# An antibody Fv against a bacterial DUF190 domain-containing protein

The surface this Fv covered on the bacterial DUF190 domain-containing protein combined strands bearing valines and a tyrosine, helices rich in charged side chains, and lysine-bearing loops. All structures and binding effects here were computed, and none was checked by experiment.

Target: MKIQKIKNYYKSMSKTKPDKLLVLFEDLAEKMNINIVQGKGDFQGGMCSVNDESYIVLNKLKPVDQRLAVLVREFSRLNLKNIFVQPILREYISNTQQELL

Starting Fv: VH: EVQLVQSGAEVKKPGSSVKVSCKASGGTSSSPLLSWVRQAPGQGLEWMGVILLGVGVTDYAQKFQGRVTITADESTSTAYMELSSLRSEDTAVYYCARKIKPRATKRLDYWGQGTLVTVSS VL: NFMLTQPHSVSESPGKTVTISCTRSSGSIGDGPIQWYQQRPGSAPTTVIYRNNERPSGVPDRFSGSIDSSSNSASLTISGLKTEDEADYYCQSSDSLSGQKVFGGGTKLTVL

A model of the two together, with the target as the first chain:
């Protein structure tokens, strides 16, 4: 799924401020032992594995809604069945998963 | 066990640059996130930036943006912090620090011994 | 960005309990996990608390951490004070939006 499509979908549904959504995603990442790292560079962002640890890398040169879309995309590819996910996040992740099917 | 060994003390003139090295030795079980933190004499800790080793993604404290560059050479297990346009207020002990997995060791982090950089005319 | 404010110094007698505060200037204390570092003179810092209230292996259980949303602050509590606890203590958090790491100004603990 393209990042711009996810950004547009997310923007139309969100009433929660982006900084609060980032906090919620960091809480979710912690529960799943995933490290969120923000940096600058010429990259789109996404999940990677380094020394058997999972990282989601976000590009701070991109607007915050694009960074949130990366988080939505990466979590939508994960198995969240037995993980508590804040309802607002689960809504975004679930809607993105429907798009991928 | 894992050790972070930093380069030796340096004396620099204002307007010059310094490049401090941080070499990992001993173990292999550390987190790839390596941070640089400094401490001016008699002052508190100040975060400078971080690198995700292996990937090379960096982030810097706003205060140092444009003057600091953090790099790594994976072949020698060495990270570097370069600070340019030095001023007298950059006189400090510079630390590298690296978190490790709790399962791999009882310690949460390792810090280098510190590198004193003195900026004076 | 935000600041983390700590008292400049605190002191207490051996065997007693001390609490070091860390107040966040803007945003919520709960928006970023709090770490606490101990730094003895001439030494590099070490982590004594992470994620608000977790102790690394090897840190005595007399060290504890907490957060309080009503005062927008974190606290490091050291019970059964020992002379070896005499050190500088720093709190640290992160700004989730920018990823910036912020240290408190530090607190000198004197054990009298």
């Amino acid at each position: 799924m393209k990042i711009q499509k996810i950004k547009n979908y997310y923007k139309s549904m969100s009433k929660t401020k982006p900084d609060k959504l980032l906090v919620l995603f960091e809480d979710l990442a912690e529960k799943m032992n995933i490290n969120i790292v923000q940096g600058k560079g010429d990259f789109q962002g996404g999940m990677c594995s380094v020394n058997d640890e999972s990282y989601i890398v976000l590009n701070k040169l991109k607007p915050v809604d694009q960074r949130l879309a990366v988080l939505v995309r990466e979590f939508s590819r994960l198995n969240l069945k037995n993980i508590f996910v804040q309802p607002i996040l689960r809504e975004y992740i679930s809607n993105t998963q429907q798009e991928l099917l | 066990e894992v050790q972070l060994v930093q380069s030796g003390a340096e004396v620099k003139k204002p307007g010059s640059s310094v490049k401090v090295s941080c070499k990992a030795s001993g173990g292999t079980s550390s987190s790839p996130l390596l941070s640089w933190v400094r401490q001016a004499p008699g002052q508190g800790l100040e975060w400078m930036g971080v690198i995700l080793l292996g990937v090379g993604v960096t982030d810097y404290a706003q205060k140092f943006q444009g003057r600091v560059t953090i790099t790594a050479d994976e072949s020698t297990s060495t990270a570097y912090m370069e600070l340019s346009s030095l001023r007298s207020e950059d006189t400090a002990v510079y630390y590298c620090a690296r978190k490790i997995k709790p399962r791999a060791t009882k310690r949460l982090d390792y810090w280098g011994q510190g590198t004193l950089v003195t900026v004076s005319s | 960005n935000f600041m983390l404010t700590q008292p400049h110094s605190v002191s207490e007698s051996p065997g007693k309990t001390v609490t070091i505060s860390c107040t966040r200037s803007s945003g919520s204390i709960g928006d970023g996990p709090i770490q606490w570092y101990q730094q003895r003179p001439g030494s590099a810092p070490t982590t004594v608390i992470y994620r608000n209230n977790e102790r690394p292996s090897g840190v005595p259980d007399r060290f504890s951490g907490s957060i309080d949303s009503s005062s927008n602050s974190a606290s490091l509590t050291i019970s059964g004070l020992k002379t070896e606890d005499e050190a500088d203590y720093y709190c640290q958090s992160s700004d989730s939006l920018s990823g910036q790491k912020v240290f408190g100004g530090g607190t000198k603990l004197t054990v009298l």

HC and LC mark the binder's heavy and light chains, each numbered sequentially rather than by an antibody scheme. Every step was compared with the reference, meaning the best design up to that point.

## Step 1: HC P32I and LC L97E

Think of HC P32I with LC L97E as a predicted downgrade to binding. HC P32 had rested against target V50 and Y55, while LC L97 lay against target L22 and V64 and hydrogen-bonded through its backbone to R67. The variant could not be placed reliably. A carboxylate probably suited those nonpolar helix residues poorly, but either replacement could have been responsible. The start remained the reference.

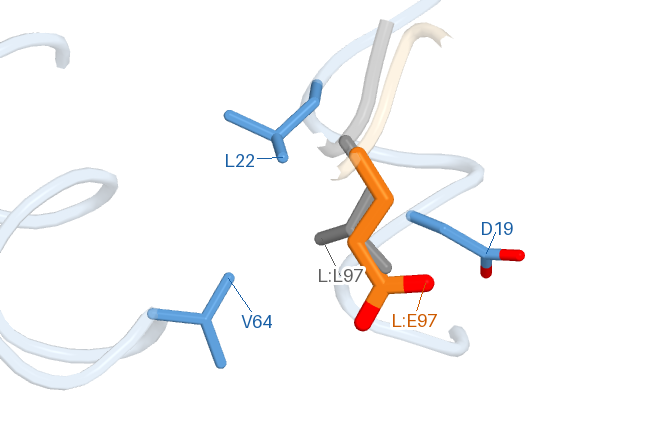
LC L97E near target D19, L22 and V64, with the old side chain gray, the new one orange and target residues blue. The close-ups each come from a single predicted structure, whose polar contacts are dashed; the text goes by what most predictions agree on, which may be fewer bonds.

## Step 2: HC L33I and HC L52Y

With HC L33I and L52Y in place, predicted binding fell. Both leucines had leaned on target Y55, and HC L33 also met target V37. No dependable binding arrangement emerged afterward. Isoleucine branches closer to the backbone and tyrosine is bulkier, so either may have spoiled the fit against the strands. Neither was kept.

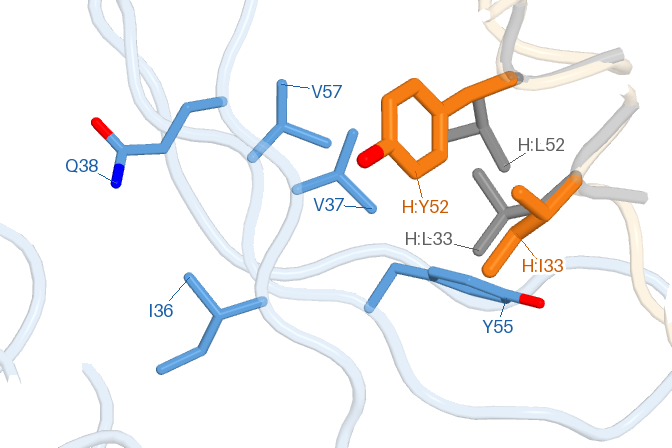
HC L33I and L52Y, overlaid on the reference pose, near target V37, Y55 and V57.

## Step 3: HC D59E

When HC D59E was applied, modelled binding went down. This CDR-H2 aspartate had nestled against target Q38, G39 and K60, forming a salt bridge with the lysine. Glutamate preserved the charge, yet the variant's placement was uncertain, suggesting that side-chain length mattered here. Aspartate stayed.

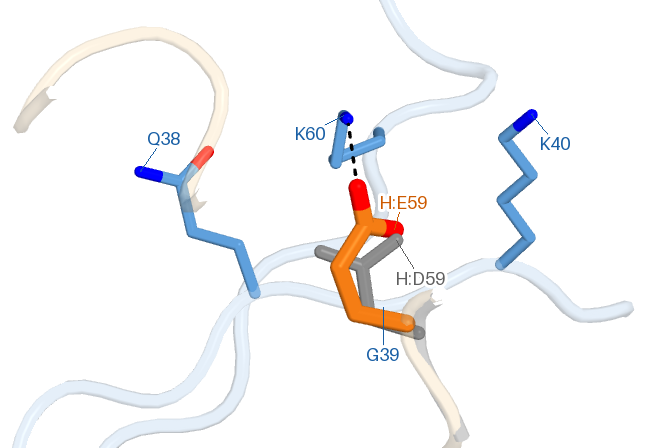
HC D59E beside target Q38, G39, K40 and K60.

## Step 4: LC S96G

Making LC S96G sent predicted binding down. The CDR-L3 serine had touched target V23 and hydrogen-bonded to E26, with a backbone bond to Q38. Glycine removes the side chain and adds flexibility, which may have loosened the loop. The variant gave no trustworthy complex and was dropped.

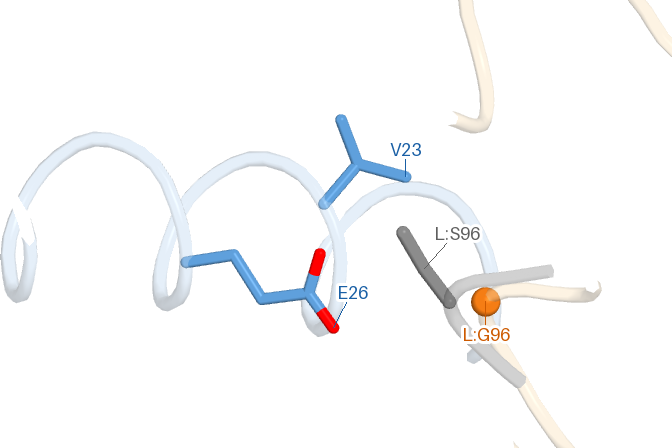
LC S96G beside target V23 and E26.

## Step 5: HC D59S

Introducing HC D59S was predicted to lower binding. Serine is small and polar but cannot reproduce aspartate's salt bridge to target K60. The missing charge was a plausible cause, although the new contacts could not be established. The reference was unchanged.

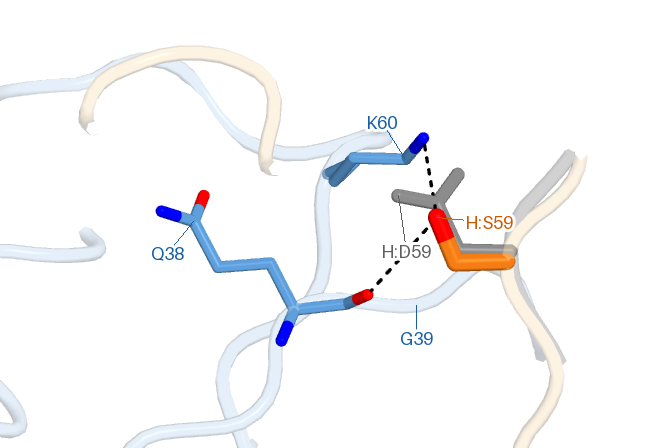
HC D59S beside target Q38, G39 and K60.

## Step 6: HC S30I and HC P102N

Modelled engagement of the target by the HC S30I and P102N variant intensified. HC position 30 only grazed target N51 as either serine or isoleucine, and HC position 102 had no consistent contact before or after. The contacts therefore did not explain the gain. Removing proline might have freed the CDR-H3 backbone, but neither replacement was tested alone. Both entered the reference.

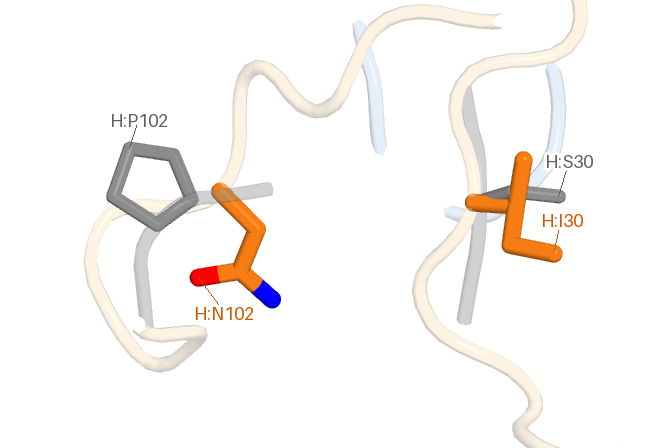
HC S30I and P102N, with the old binder overlaid on the new pose and no target residue close enough to draw.

## Step 7: HC R103T

Think of HC R103T as an upgrade to predicted binding. Neither arginine nor threonine held a lasting contact with the target from this CDR-H3 position. Any benefit was presumably indirect, perhaps through loop shape or less crowding of positive charge in a lysine-rich loop. Threonine was carried forward.

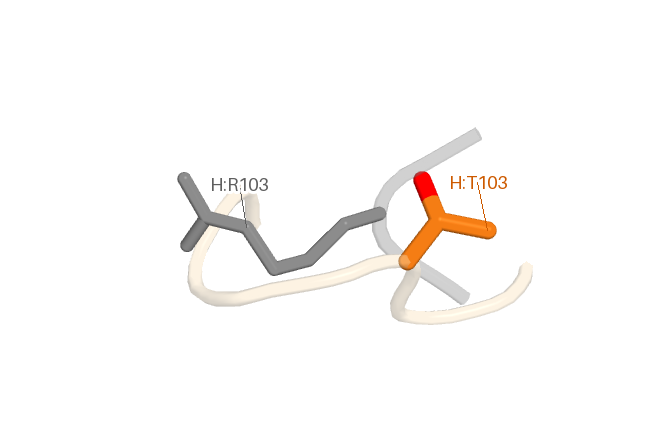
HC R103T, with no target residue near enough to show.

## Step 8: HC I30E and HC K101Y

With HC I30E and K101Y in place, computed binding fell sharply. HC I30 had no regular partner in the reference, but HC K101 lay against target E53. Removing a positive charge and adding a negative one may have disfavored the approach to that glutamate. The variant lacked a credible pose, and the two effects could not be separated. Both replacements were discarded.

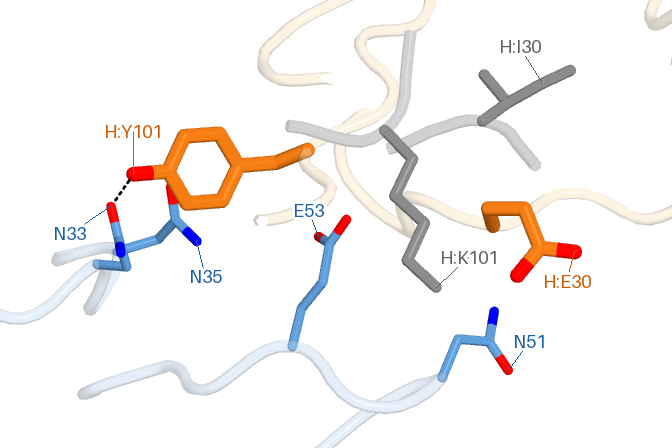
HC I30E and K101Y with target N33, N35, N51 and E53.

## Step 9: HC S31N

When HC S31N was applied, predicted binding went down steeply. The CDR-H1 serine had only brushed target E53 and Y55, so its contacts hardly accounted for so large a loss. Asparagine may have been too big for the space, though the complex was too uncertain to confirm this. Serine was retained.

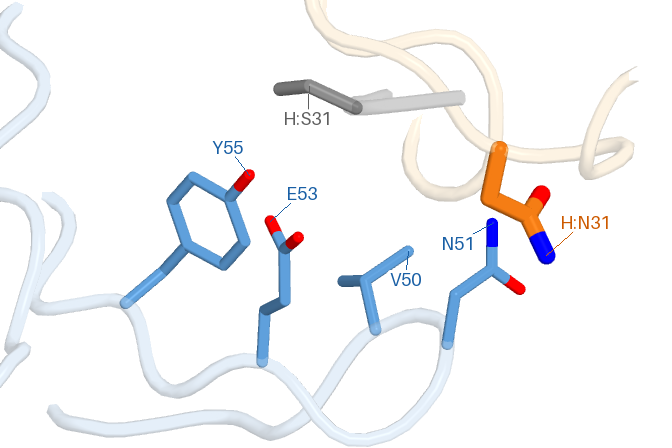
HC S31N, overlaid on the reference pose, near target V50, N51, E53 and Y55.

## Step 10: HC P32F

Making HC P32F brought modelled binding down. Proline had sat snugly against target V50 and Y55, whereas phenylalanine merely skimmed them and N51. Elsewhere, HC K101 gained a salt bridge to target E30 and contact with N35, evidently without compensating. Compact shape seemed to matter more here than added hydrophobic area, and proline stayed.

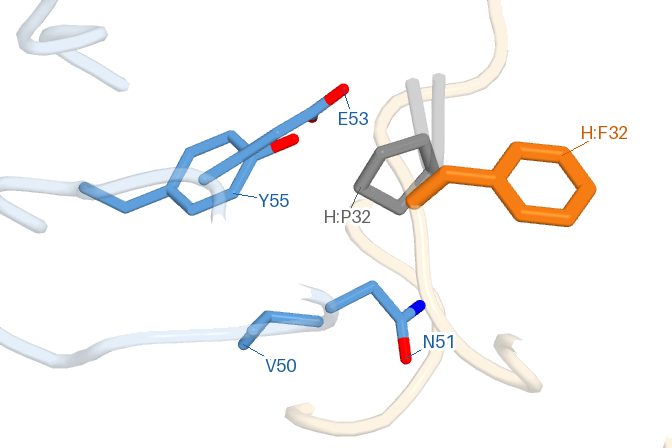
HC P32F beside target V50, N51, E53 and Y55.

## Step 11: HC L33A and HC D59H

Introducing HC L33A and D59H was predicted to lower binding greatly. Alanine lacks the reach with which leucine had met target V37 and Y55, and histidine lacks the negative charge that had paired with target K60. Either loss, or both, could explain why no convincing complex emerged. The pair was set aside.

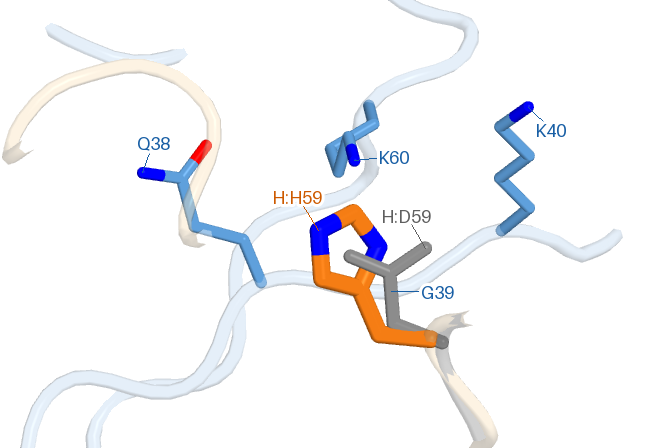
HC D59H, overlaid on the reference pose, near target Q38, G39, K40 and K60.

## Step 12: LC Q100H

Predicted engagement by the LC Q100H variant intensified markedly. The CDR-L3 glutamine had scarcely reached target K60, while histidine hydrogen-bonded to it. The more rigid ring may have presented an acceptor better.

The wider interface also shifted. HC K99 gained a salt bridge to target E53, HC K101 settled against target N51, and HC N102 gained a backbone hydrogen bond to target N33. Meanwhile, LC S96 lost its hydrogen bond to target E26, and LC L97 its contact with target V64. This rearrangement may have contributed to the gain. The variant became the reference.

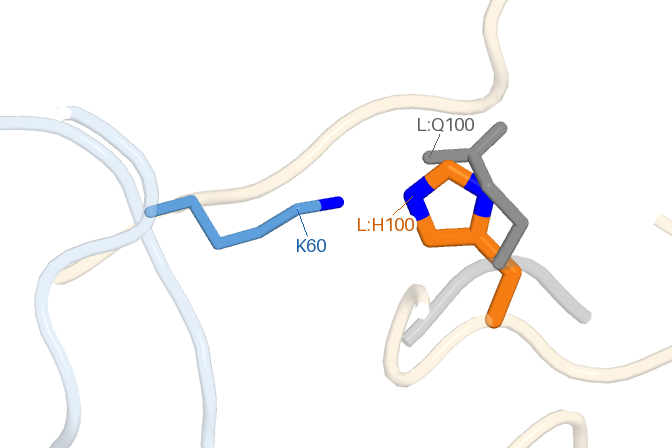
LC Q100H beside target K60.

## Step 13: HC D59I

Think of HC D59I as a major downgrade to expected binding. Aspartate had still contacted target G39 and formed the salt bridge with K60. Isoleucine offered that lysine only a branched hydrocarbon, probably a poor substitute, and the binder's position became uncertain. The reference kept aspartate.

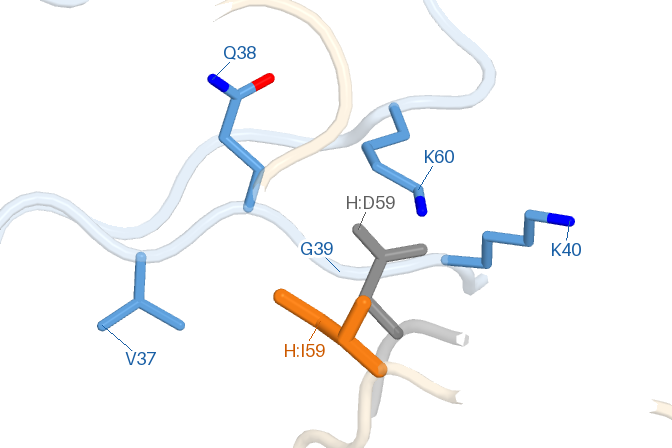
HC D59I with target V37, Q38, G39, K40 and K60.

## Step 14: HC A104L and LC S98L

With HC A104L and LC S98L in place, modelled binding fell. HC A104 had tucked against target N33, I34 and N35, with a backbone hydrogen bond to N33. Leucine met target E30 instead, and HC N102 also lost its backbone bond to target N33. LC position 98 kept its backbone bond to target K60. This pointed toward excess bulk in CDR-H3, although neither replacement was isolated. Neither was adopted.

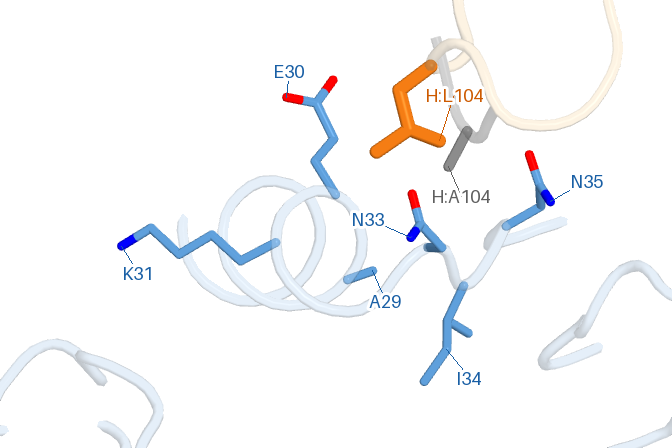
HC A104L near target E30, N33, I34 and N35.

## Step 15: HC L52E and HC K106N

When HC L52E and K106N were applied, predicted binding went far down. HC L52 had lain against target Y55, and HC K106 had formed a salt bridge with target E26. No reliable pose remained. Putting a charge against the aromatic ring and removing an ion pair were both plausible costs. The reference stood.

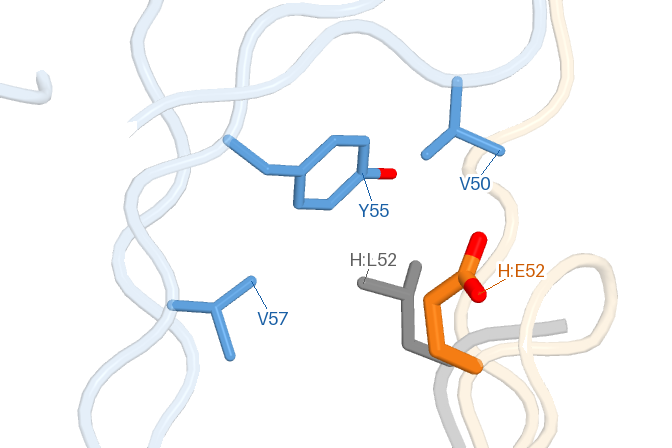
HC L52E, overlaid on the reference pose, near target V50, Y55 and V57.

## The resulting design

The best design overall came from step 12 and carried HC S30I, P102N and R103T plus LC Q100H. It was predicted to bind far better than the start, with a confidently modelled interface.

Final Fv: VH: EVQLVQSGAEVKKPGSSVKVSCKASGGTSISPLLSWVRQAPGQGLEWMGVILLGVGVTDYAQKFQGRVTITADESTSTAYMELSSLRSEDTAVYYCARKIKNTATKRLDYWGQGTLVTVSS VL: NFMLTQPHSVSESPGKTVTISCTRSSGSIGDGPIQWYQQRPGSAPTTVIYRNNERPSGVPDRFSGSIDSSSNSASLTISGLKTEDEADYYCQSSDSLSGHKVFGGGTKLTVL

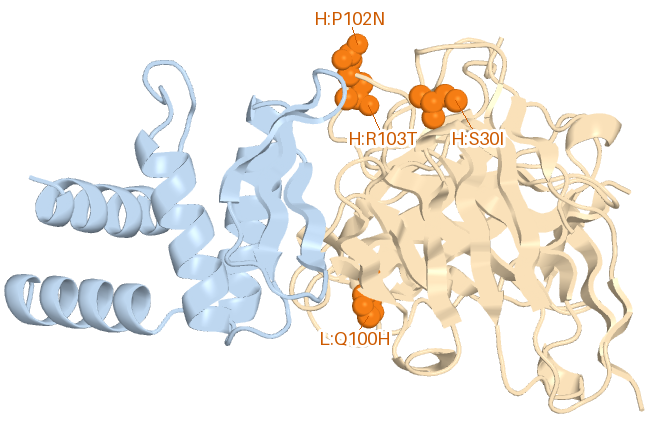
The whole final complex, with the target pale blue, the binder pale orange and side chains that differ from the start as orange spheres.

## What this target wanted from a binder

On the strands around target V37, V50 and Y55, the predictions favored closely fitting nonpolar side chains at HC P32, L33 and L52, with small, polar HC S31 alongside. HC V57 covered target G39, F43 and V57, and HC T58 paired backbones with target K40, though neither was varied.

Target K60 was best served by the short acid HC D59, a hydrogen bond from LC H100 and the backbone of LC S98. Every alternative tried at HC D59 fared worse.

In CDR-H3, the favored design placed lysines HC K99 and K101 by target E53, and small HC A104 against target N33 to N35. On the helices, HC K106, LC D31 and LC R51 complemented the charges of target E26, K20 and E30, respectively, while LC S96 and L97 covered target L22.

The predictions argued against extra bulk at HC 31 and 32 and glycine at LC 96. Paired replacements also cautioned, less firmly, against enlarging HC A104, turning interface leucines into acids, or removing lysines that faced target glutamates.